# Mutating an antibody Fv against a NifB/NifX-related protein

The target was a bacterial nitrogenase molybdenum-iron cofactor biosynthesis NifB/NifX-related protein.

Target sequence: MKIAIPLVHGKLSQHFGHCEEFVLLEIGADNKSIAGKSLHQPPAHEPGVLPRWLGELGADVIIAGGMGRRAQDLFTDNGIKVVVGAAAEAPEKLVTDYLQNTLVVGENYCDH

Starting Fv, numbered sequentially along each chain: VH: QVQLVESGPGRVKPSQTLSLTCTVSGDSSSNNFDSLNWIRQPAGKELEWIGRIDNGGDTDYNPSLKSRVTISVDRSKNEFSLTLNSVTAADTAVYFCGRPVNFRYIGYWGQGTLVTVSS VL: AIQMTQSPSTLSASVGDRVTITCRASQDVFLRLAWYQQKPGKAPKLLIYDIKKLLSGVPTRFSGSGSGTEFTLTISSLQPDDFASYYCQQTLKGTTFGRGTKVEIK

Predicted starting complex, target first:
Amino acid sequence: MKIAIPLVHGKLSQHFGHCEEFVLLEIGADNKSIAGKSLHQPPAHEPGVLPRWLGELGADVIIAGGMGRRAQDLFTDNGIKVVVGAAAEAPEKLVTDYLQNTLVVGENYCDH
Amino acid sequence: QVQLVESGPGRVKPSQTLSLTCTVSGDSSSNNFDSLNWIRQPAGKELEWIGRIDNGGDTDYNPSLKSRVTISVDRSKNEFSLTLNSVTAADTAVYFCGRPVNFRYIGYWGQGTLVTVSS
Amino acid sequence: AIQMTQSPSTLSASVGDRVTITCRASQDVFLRLAWYQQKPGKAPKLLIYDIKKLLSGVPTRFSGSGSGTEFTLTISSLQPDDFASYYCQQTLKGTTFGRGTKVEIK
């Protein structure tokens, strides 16, 4: 399983489309540990481009701060589960909390 | 280590509701990528995915069955339920529950339970 | 819904034969393709996930390949234990199984 997180300055970017990079964290066979980490420069910020690109990279989940409904649908269409409302934390913390079912999420600021 | 057991009545009358339970054991974790799938197979026919429920309680159903199917979970008992309304002879099948490996591929299967729809 | 077309429906082969089974998706499914084996009266068994990754304990004579919309399961040298039905599965959006390929003794 691979979890994608948009980053700015090494922490979750609140606006997934305006991040410096994406990290993909690969989950180990124990379903509890991070087995790998890769950093990726995103392509052009156009509708549908990021969801397709992350789908091709094999992302299963995206953890984001804010994301509009149309963008959420595009991720889902590319086989990517969407988690919105996450705080600007380190990606390893967000993923660890997600795997433990303890990730606290706020409101989606872009829920329209 | 993960074990799944389907249970329920082996026979259901036409127009009634089919109800099955899947009990999961050997799994001590409750993580967000856990899901449970229901799959059926009529005798000598193809596998048909019925639907799934994820850890957050979100369901996804086969469009051909969506109007008749409900999948639910009791997390305190690690029990999953399938309800299929208004059954006909076409719903006679072996019913499996299944849990994923690597998030989405069904690596843990119950042995299946035959449900016969007949008067 | 994503449709999966599997061919052939039945295949007769002898021990030692190279067996190839094809699966075609109605749209690009990226890496979201798996192969299962099923013997009569038994639950399906996962063999291959993410197109080509063998599940632990699956014999190396099984291999998966493909990209885009066309995928192949290959058994390099058929063994007696391999006479079974085989199913492909997409998991990009919901789940769809192919109709199966029954591999029978010639």
């Amino acid at each position: 399983m691979k979890i994608a997180i948009p980053l700015v300055h090494g922490k979750l970017s609140q606006h997934f489309g305006h991040c410096e990079e994406f990290v993909l964290l690969e989950i180990g066979a124990d379903n509890k540990s991070i087995a790998g980490k890769s950093l990726h420069q995103p392509p052009a910020h156009e509708p549908g481009v990021l969801p397709r690109w992350l789908g091709e990279l094999g992302a299963d989940v995206i953890i984001a701060g804010g994301m509009g409904r149309r963008a959420q649908d595009l991720f889902t269409d590319n086989g990517i589960k969407v988690v919105v409302g996450a705080a600007a934390e380190a990606p390893e913390k967000l993923v660890t909390d997600y795997l433990q079912n303890t990730l606290v999420v706020g409101e989606n600021y872009c829920d329209h | 280590q993960v074990q799944l057991v389907e249970s329920g009545p082996g026979r259901v009358k036409p127009s009634q509701t089919l109800s099955l339970t899947c009990t999961v054991s050997g799994d001590s974790s409750s993580n967000n990528f856990d899901s449970l799938n229901w799959i059926r197979q009529p005798a000598g026919k193809e596998l048909e995915w019925i639907g799934r429920i994820d850890n957050g309680g979100d369901t996804d159903y086969n469009p051909s069955l969506k109007s008749r199917v409900t999948i639910s979970v009791d997390r305190s008992k690690n029990e999953f339920s399938l309800t299929l309304n208004s059954v006909t002879a076409a719903d006679t099948a072996v019913y499996f529950c299944g849990r994923p490996v690597n998030f989405r591929y069904i690596g843990y299967w119950g042995q299946g339970t035959l449900v016969t729809v007949s008067s | 819904a994503i449709q999966m077309t599997q061919s052939p429906s039945t295949l007769s082969a002898s021990v030692g034969d190279r067996v190839t089974i094809t699966c075609r998706a109605s749209q690009d499914v990226f890496l979201r393709l798996a192969w299962y084996q099923q013997k009569p009266g038994k639950a399906p068994k996962l063999l291959i996930y993410d197109i080509k990754k063998l599940l632990s304990g699956v014999p190396t004579r099984f291999s998966g390949s493909g990209s885009g919309t066309e995928f192949t399961l290959t058994i390099s040298s058929l063994q007696p234990d391999d006479f079974a039905s085989y199913y492909c599965q997409q998991t990009l959006k919901g789940t769809t199984f192919g109709r199966g390929t029954k591999v029978e003794i010639k």

All structures and outcomes here are computed rather than measured, and real binding may differ.

## Light F30 to G, R32 to K, L92 to F

Three light mutations, F to G at position 30, R to K at 32 and L to F at 92, were predicted to be severely damaging. No reliable pose emerged. In the starting reference, light F30 had rested on target G55, E56 and N78, and light L92 on target N78 and G79. Light R32 had bonded to the backbone of target G58 and A59 and paired with target D60. Losing both the ring and arginine's branched hydrogen-bond donors may have loosened this side.

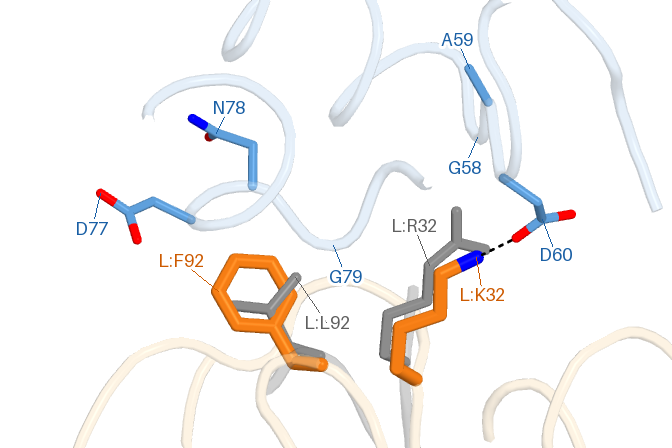
Light R32 to K and L92 to F near target G58–D60 and D77–G79, with old side chains gray, new ones orange and target residues blue. The close-ups each come from a single predicted structure, whose polar contacts are dashed; a bond that most other predictions lack is treated as absent in the text.

## Heavy S30 to F; light V29 to I, L31 to K, L92 to F

Heavy S to F at position 30, with light V to I at 29, L to K at 31 and L to F at 92, was predicted to be tolerated, leaving the reference unchanged. The first three positions had little or no target contact. Light F92 kept target N78 but lost G79. Elsewhere, light K53 gained a salt bridge to target E26 while light K93 lost one to target D77, possibly an even trade.

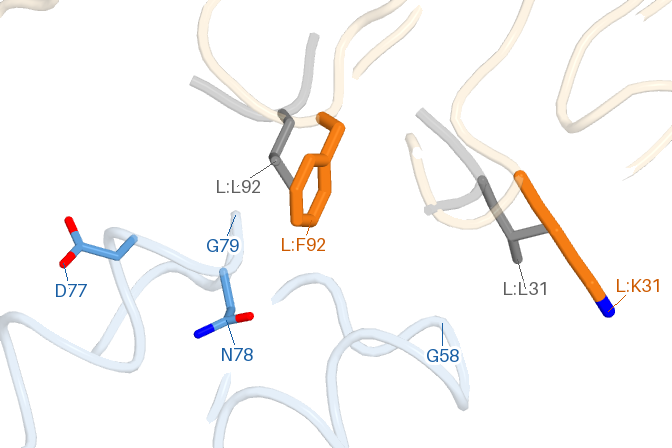
Light L92 to F and L31 to K with target G58 and D77–G79.

## Heavy N55 to H, F103 to Y; light K93 to R

The next design combined heavy N to H at position 55, heavy F to Y at 103 and light K to R at 93. It was predicted to be advantageous and became the reference. Heavy N55 had only grazed target N101, whereas histidine packed against target Y98 and L99 and hydrogen-bonded to the Y98 backbone. Heavy Y103 kept target M1 and D60 but lost V61. Light R93 added packing to its salt bridge with target D77. The pose shifted, pairing heavy D58 with target K81 and light D28 with target R52. No mutation could be credited alone.

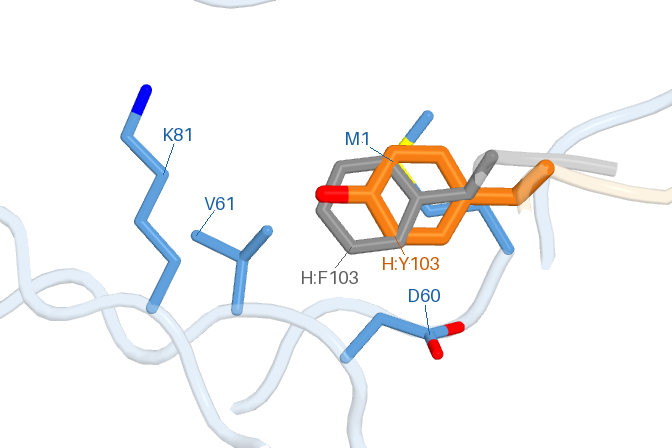
Heavy F103 to Y beside target M1, D60, V61 and K81.

## Heavy S30 to Y; light L92 to I

Pairing heavy S to Y at position 30 with light L to I at 92 was predicted to be highly damaging. The tyrosine only brushed the target, and isoleucine kept target N78 but lost G79. That loss had been tolerated earlier, so the accompanying shift in pose perhaps mattered more: it separated heavy H55 from target Y98 and broke the salt bridge between heavy D58 and target K81.

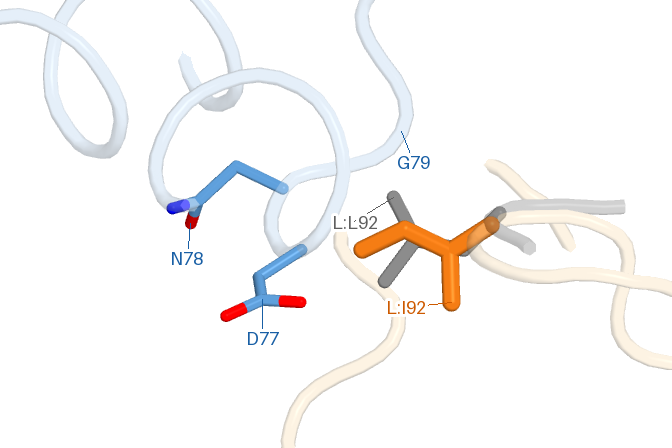
Light L92 to I beside target D77, N78 and G79.

## Light L31 to K, T95 to A

Light L to K at position 31 and T to A at 95 were together predicted to be advantageous, and both entered the reference. Neither position held a steady target contact before or after, so the contacts did not explain the gain.

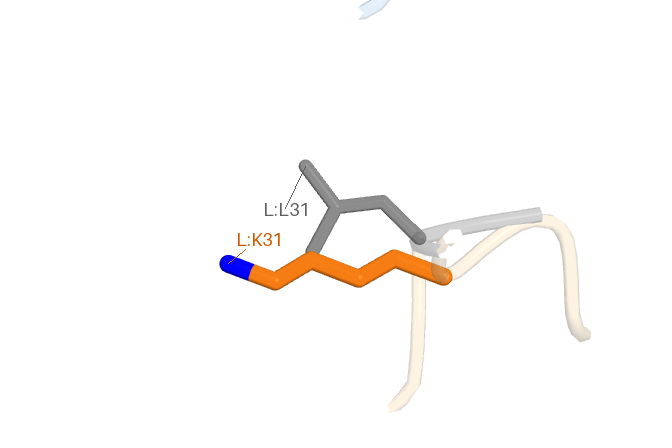
Light L31 to K, with no target residue close enough to draw.

## Heavy S30 to E, D54 to E, R104 to S; light R32 to E

Heavy S to E at position 30, D to E at 54 and R to S at 104, plus light R to E at 32, made a design predicted to be severely damaging. It had no dependable pose. Both arginines had formed salt bridges with target D60, and heavy R104 had also bonded to the target G79 backbone. Removing them and placing an acid near D60 plausibly turned attraction into repulsion. Lengthening heavy D54 may also have disturbed its pairing with target K81.

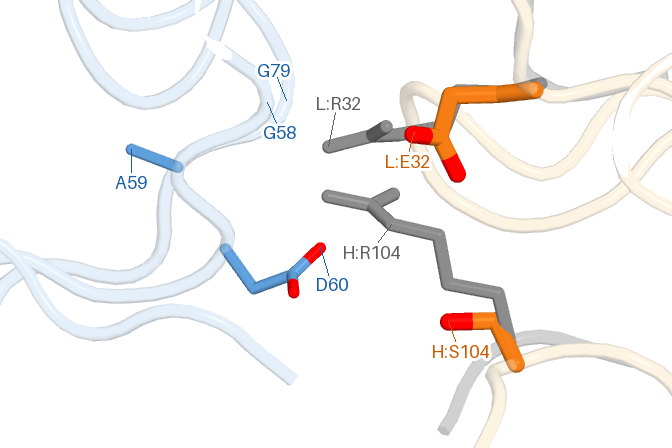
Light R32 to E and heavy R104 to S, laid onto the reference pose, near target G58–D60 and G79.

## Heavy Y103 to R

On its own, heavy Y to R at position 103 was predicted to be very damaging. The model could no longer place the Fv with confidence. Tyrosine had lain against target M1 and D60, and a flexible, charged chain apparently could not replace its flat ring, even with an acid nearby.

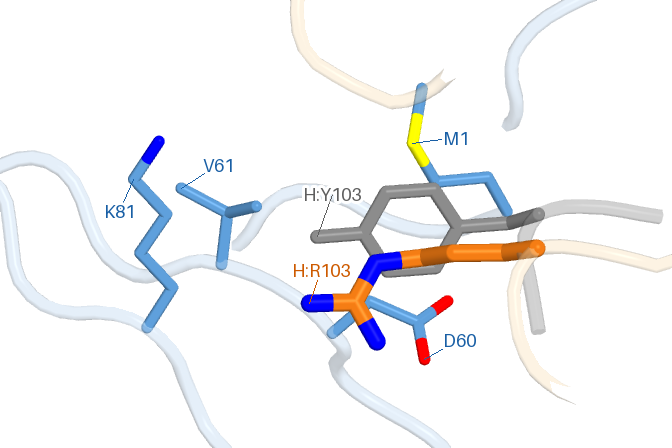
Heavy Y103 to R with target M1, D60, V61 and K81.

## Heavy H55 to M; light D28 to Y

The reference stayed in place after heavy H to M at position 55 and light D to Y at 28, which were predicted to be tolerated. Methionine gave up histidine's hydrogen bond and packing at target Y98, touching target N101 instead. Light D28 had by now only skimmed target R52, while tyrosine packed and hydrogen-bonded with target E56. The gain may have offset the loss.

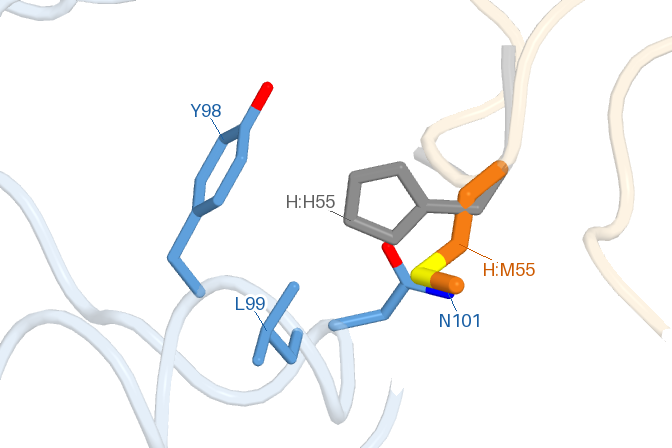
Heavy H55 to M near target Y98, L99 and N101.

## Heavy S30 to G, G56 to K, R104 to G; light F30 to G

Heavy S to G at position 30, G to K at 56 and R to G at 104, alongside light F to G at 30, were predicted to be severely damaging. No convincing pose remained. The new glycines removed the heavy R104 charge from target D60 and the light F30 ring from target R52, G55, E56 and N78. They probably also made the loops more flexible, though no individual cause was isolated.

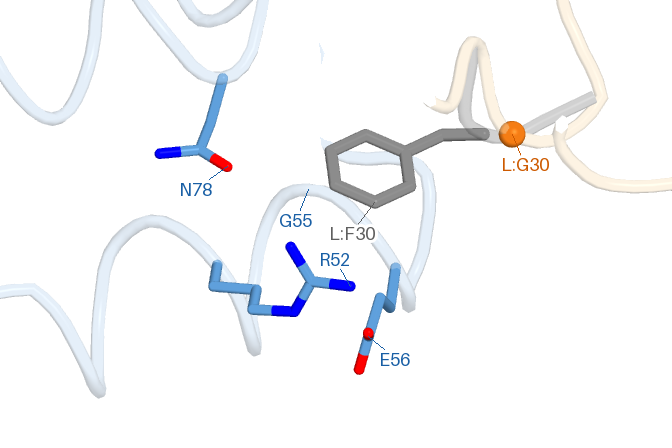
Light F30 to G, laid onto the reference pose, beside target R52, G55, E56 and N78.

## Heavy S30 to N

Heavy S to N at position 30 was predicted to be neutral and was not kept. Serine had made a backbone hydrogen bond with target K32, while asparagine only skirted target D30 and K32. That bond therefore seemed to contribute little.

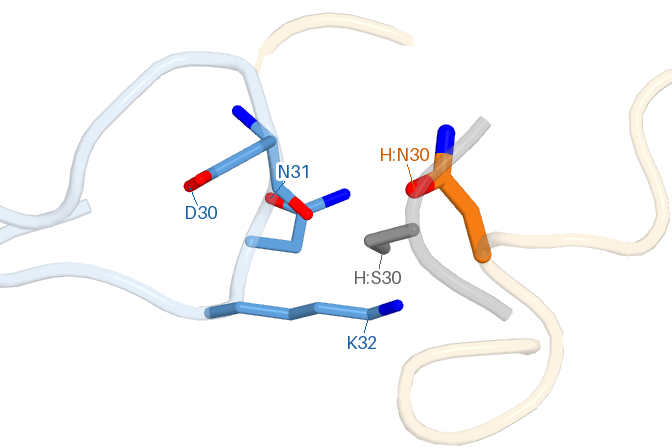
Heavy S30 to N beside target D30, N31 and K32.

## Heavy Y103 to L

A single mutation, heavy Y to L at position 103, was predicted to be strongly damaging. Leucine still reached target M1 and D60, but the pose moved, and heavy H55 left target Y98 for N101. Hydrophobicity alone seemed insufficient; the aromatic ring may have set how the heavy chain sat.

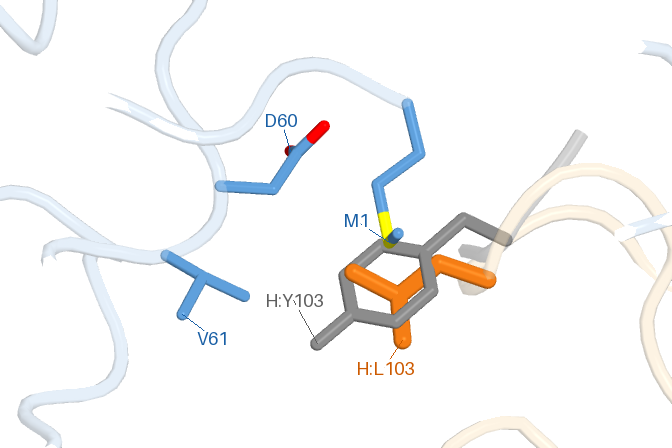
Heavy Y103 to L against target M1, D60 and V61.

## Heavy D34 to L

Heavy D to L at position 34 was predicted to be tolerated, and the reference stood. Aspartate had scarcely met target N31, whereas leucine packed against target M1 and N31. The added nonpolar contact brought no evident benefit.

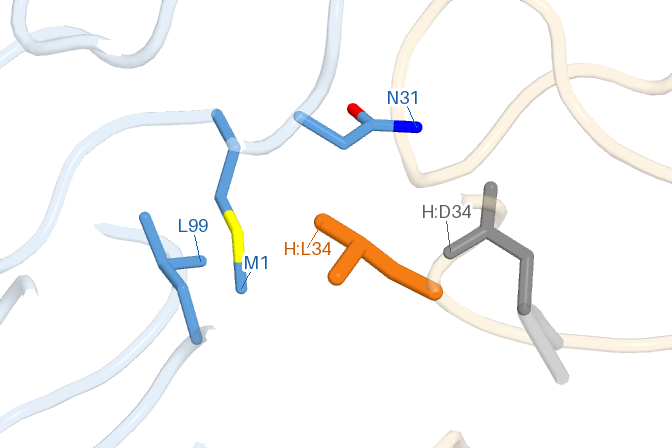
Heavy D34 to L near target M1, N31 and L99.

## Light F30 to L

Light F to L at position 30 was predicted to be advantageous and was carried forward. Leucine kept target R52, G55 and N78 but released E56. Light R32 gained a hydrogen bond to the target G55 backbone, while losing its bond to target G58 and its salt bridge with target D60. A smaller hydrophobic side chain may have fitted better against the helix, where target G55 offers an exposed backbone, while retaining packing that glycine could not supply.

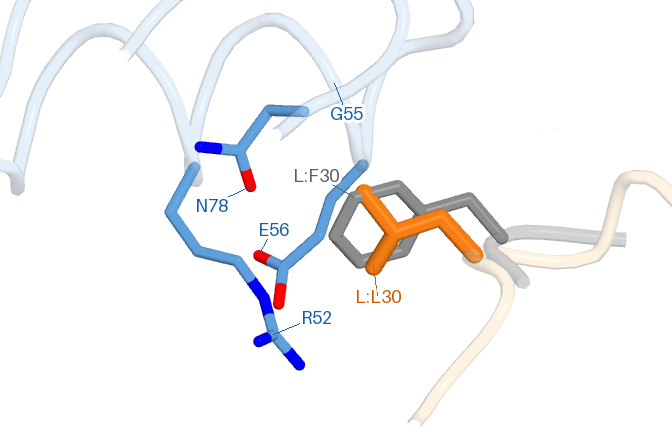
Light F30 to L beside target R52, G55, E56 and N78.

## Heavy F33 to T, Y103 to K

Heavy F to T at position 33 with Y to K at 103 was predicted to be severely damaging. The complex had no trustworthy pose. The two rings had covered target N31, M1 and D60. Lysine probably shared arginine's shortcoming at heavy 103, so the cost of threonine remained unknown.

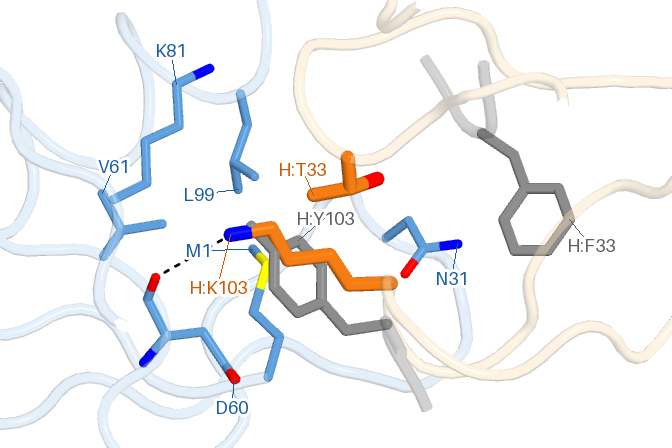
Heavy Y103 to K and F33 to T with target M1, N31, D60, V61, K81 and L99.

## Heavy L36 to W, G56 to L; light L33 to F, K52 to S

Heavy L to W at position 36 and G to L at 56, with light L to F at 33 and K to S at 52, were predicted to be advantageous and joined the reference. Only heavy L56 made steady target contact, packing on target Y98 and N101 where glycine had barely reached N101. Heavy F33 also gained target Y98, and heavy N32 hydrogen-bonded to the target Q100 backbone. Fuller coverage of this helix end may have helped, although the other mutations could have acted indirectly.

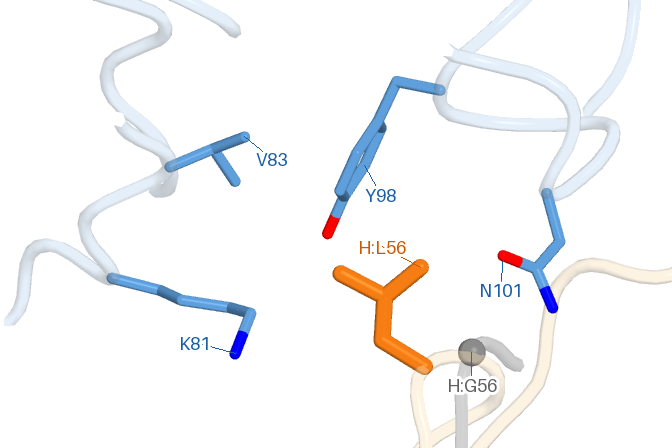
Heavy G56 to L near target K81, V83, Y98 and N101.

## The final design

This last reference was the best design, predicted to be far better than the start and to have a confidently placed interface.

Final sequence: VH: QVQLVESGPGRVKPSQTLSLTCTVSGDSSSNNFDSWNWIRQPAGKELEWIGRIDHLGDTDYNPSLKSRVTISVDRSKNEFSLTLNSVTAADTAVYFCGRPVNYRYIGYWGQGTLVTVSS VL: AIQMTQSPSTLSASVGDRVTITCRASQDVLKRFAWYQQKPGKAPKLLIYDISKLLSGVPTRFSGSGSGTEFTLTISSLQPDDFASYYCQQTLRGATFGRGTKVEIK

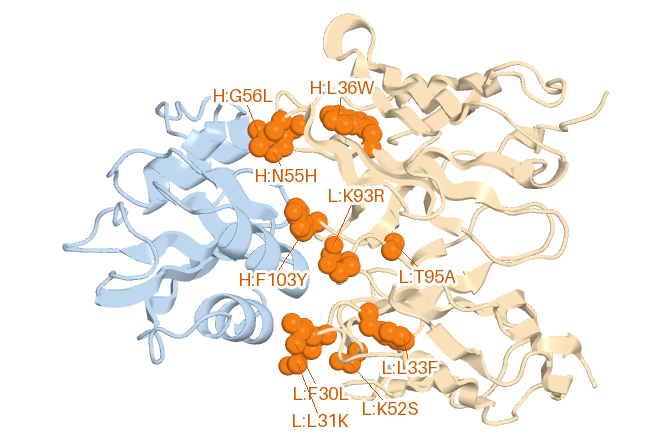
The final complex, with the target pale blue, the binder pale orange and side chains differing from the start as orange spheres.

## What this target wants

The predictions favored an aromatic ring at heavy 103 against target M1 and D60, and leucine over phenylalanine at light 30 against target G55 and N78. These preferences had support from single mutations.

Other features came from the modelled contacts and grouped mutations. Complementary charges paired heavy R104 with target D60, light R93 with target D77, and heavy D54 and D58 with target K81. Light R32 donated hydrogen bonds to the target backbone at G55 and A59, and light L92 covered target N78 and G79. Heavy F33, H55 and L56 supplied packing around target Y98, with histidine also bonding to its backbone.

The predictions argued against leucine or a basic residue at heavy 103. Less directly, they disfavored glycine at light 30 and replacing the arginines at heavy 104 and light 32. Extra contact alone, as at heavy 34, did not ensure a predicted gain.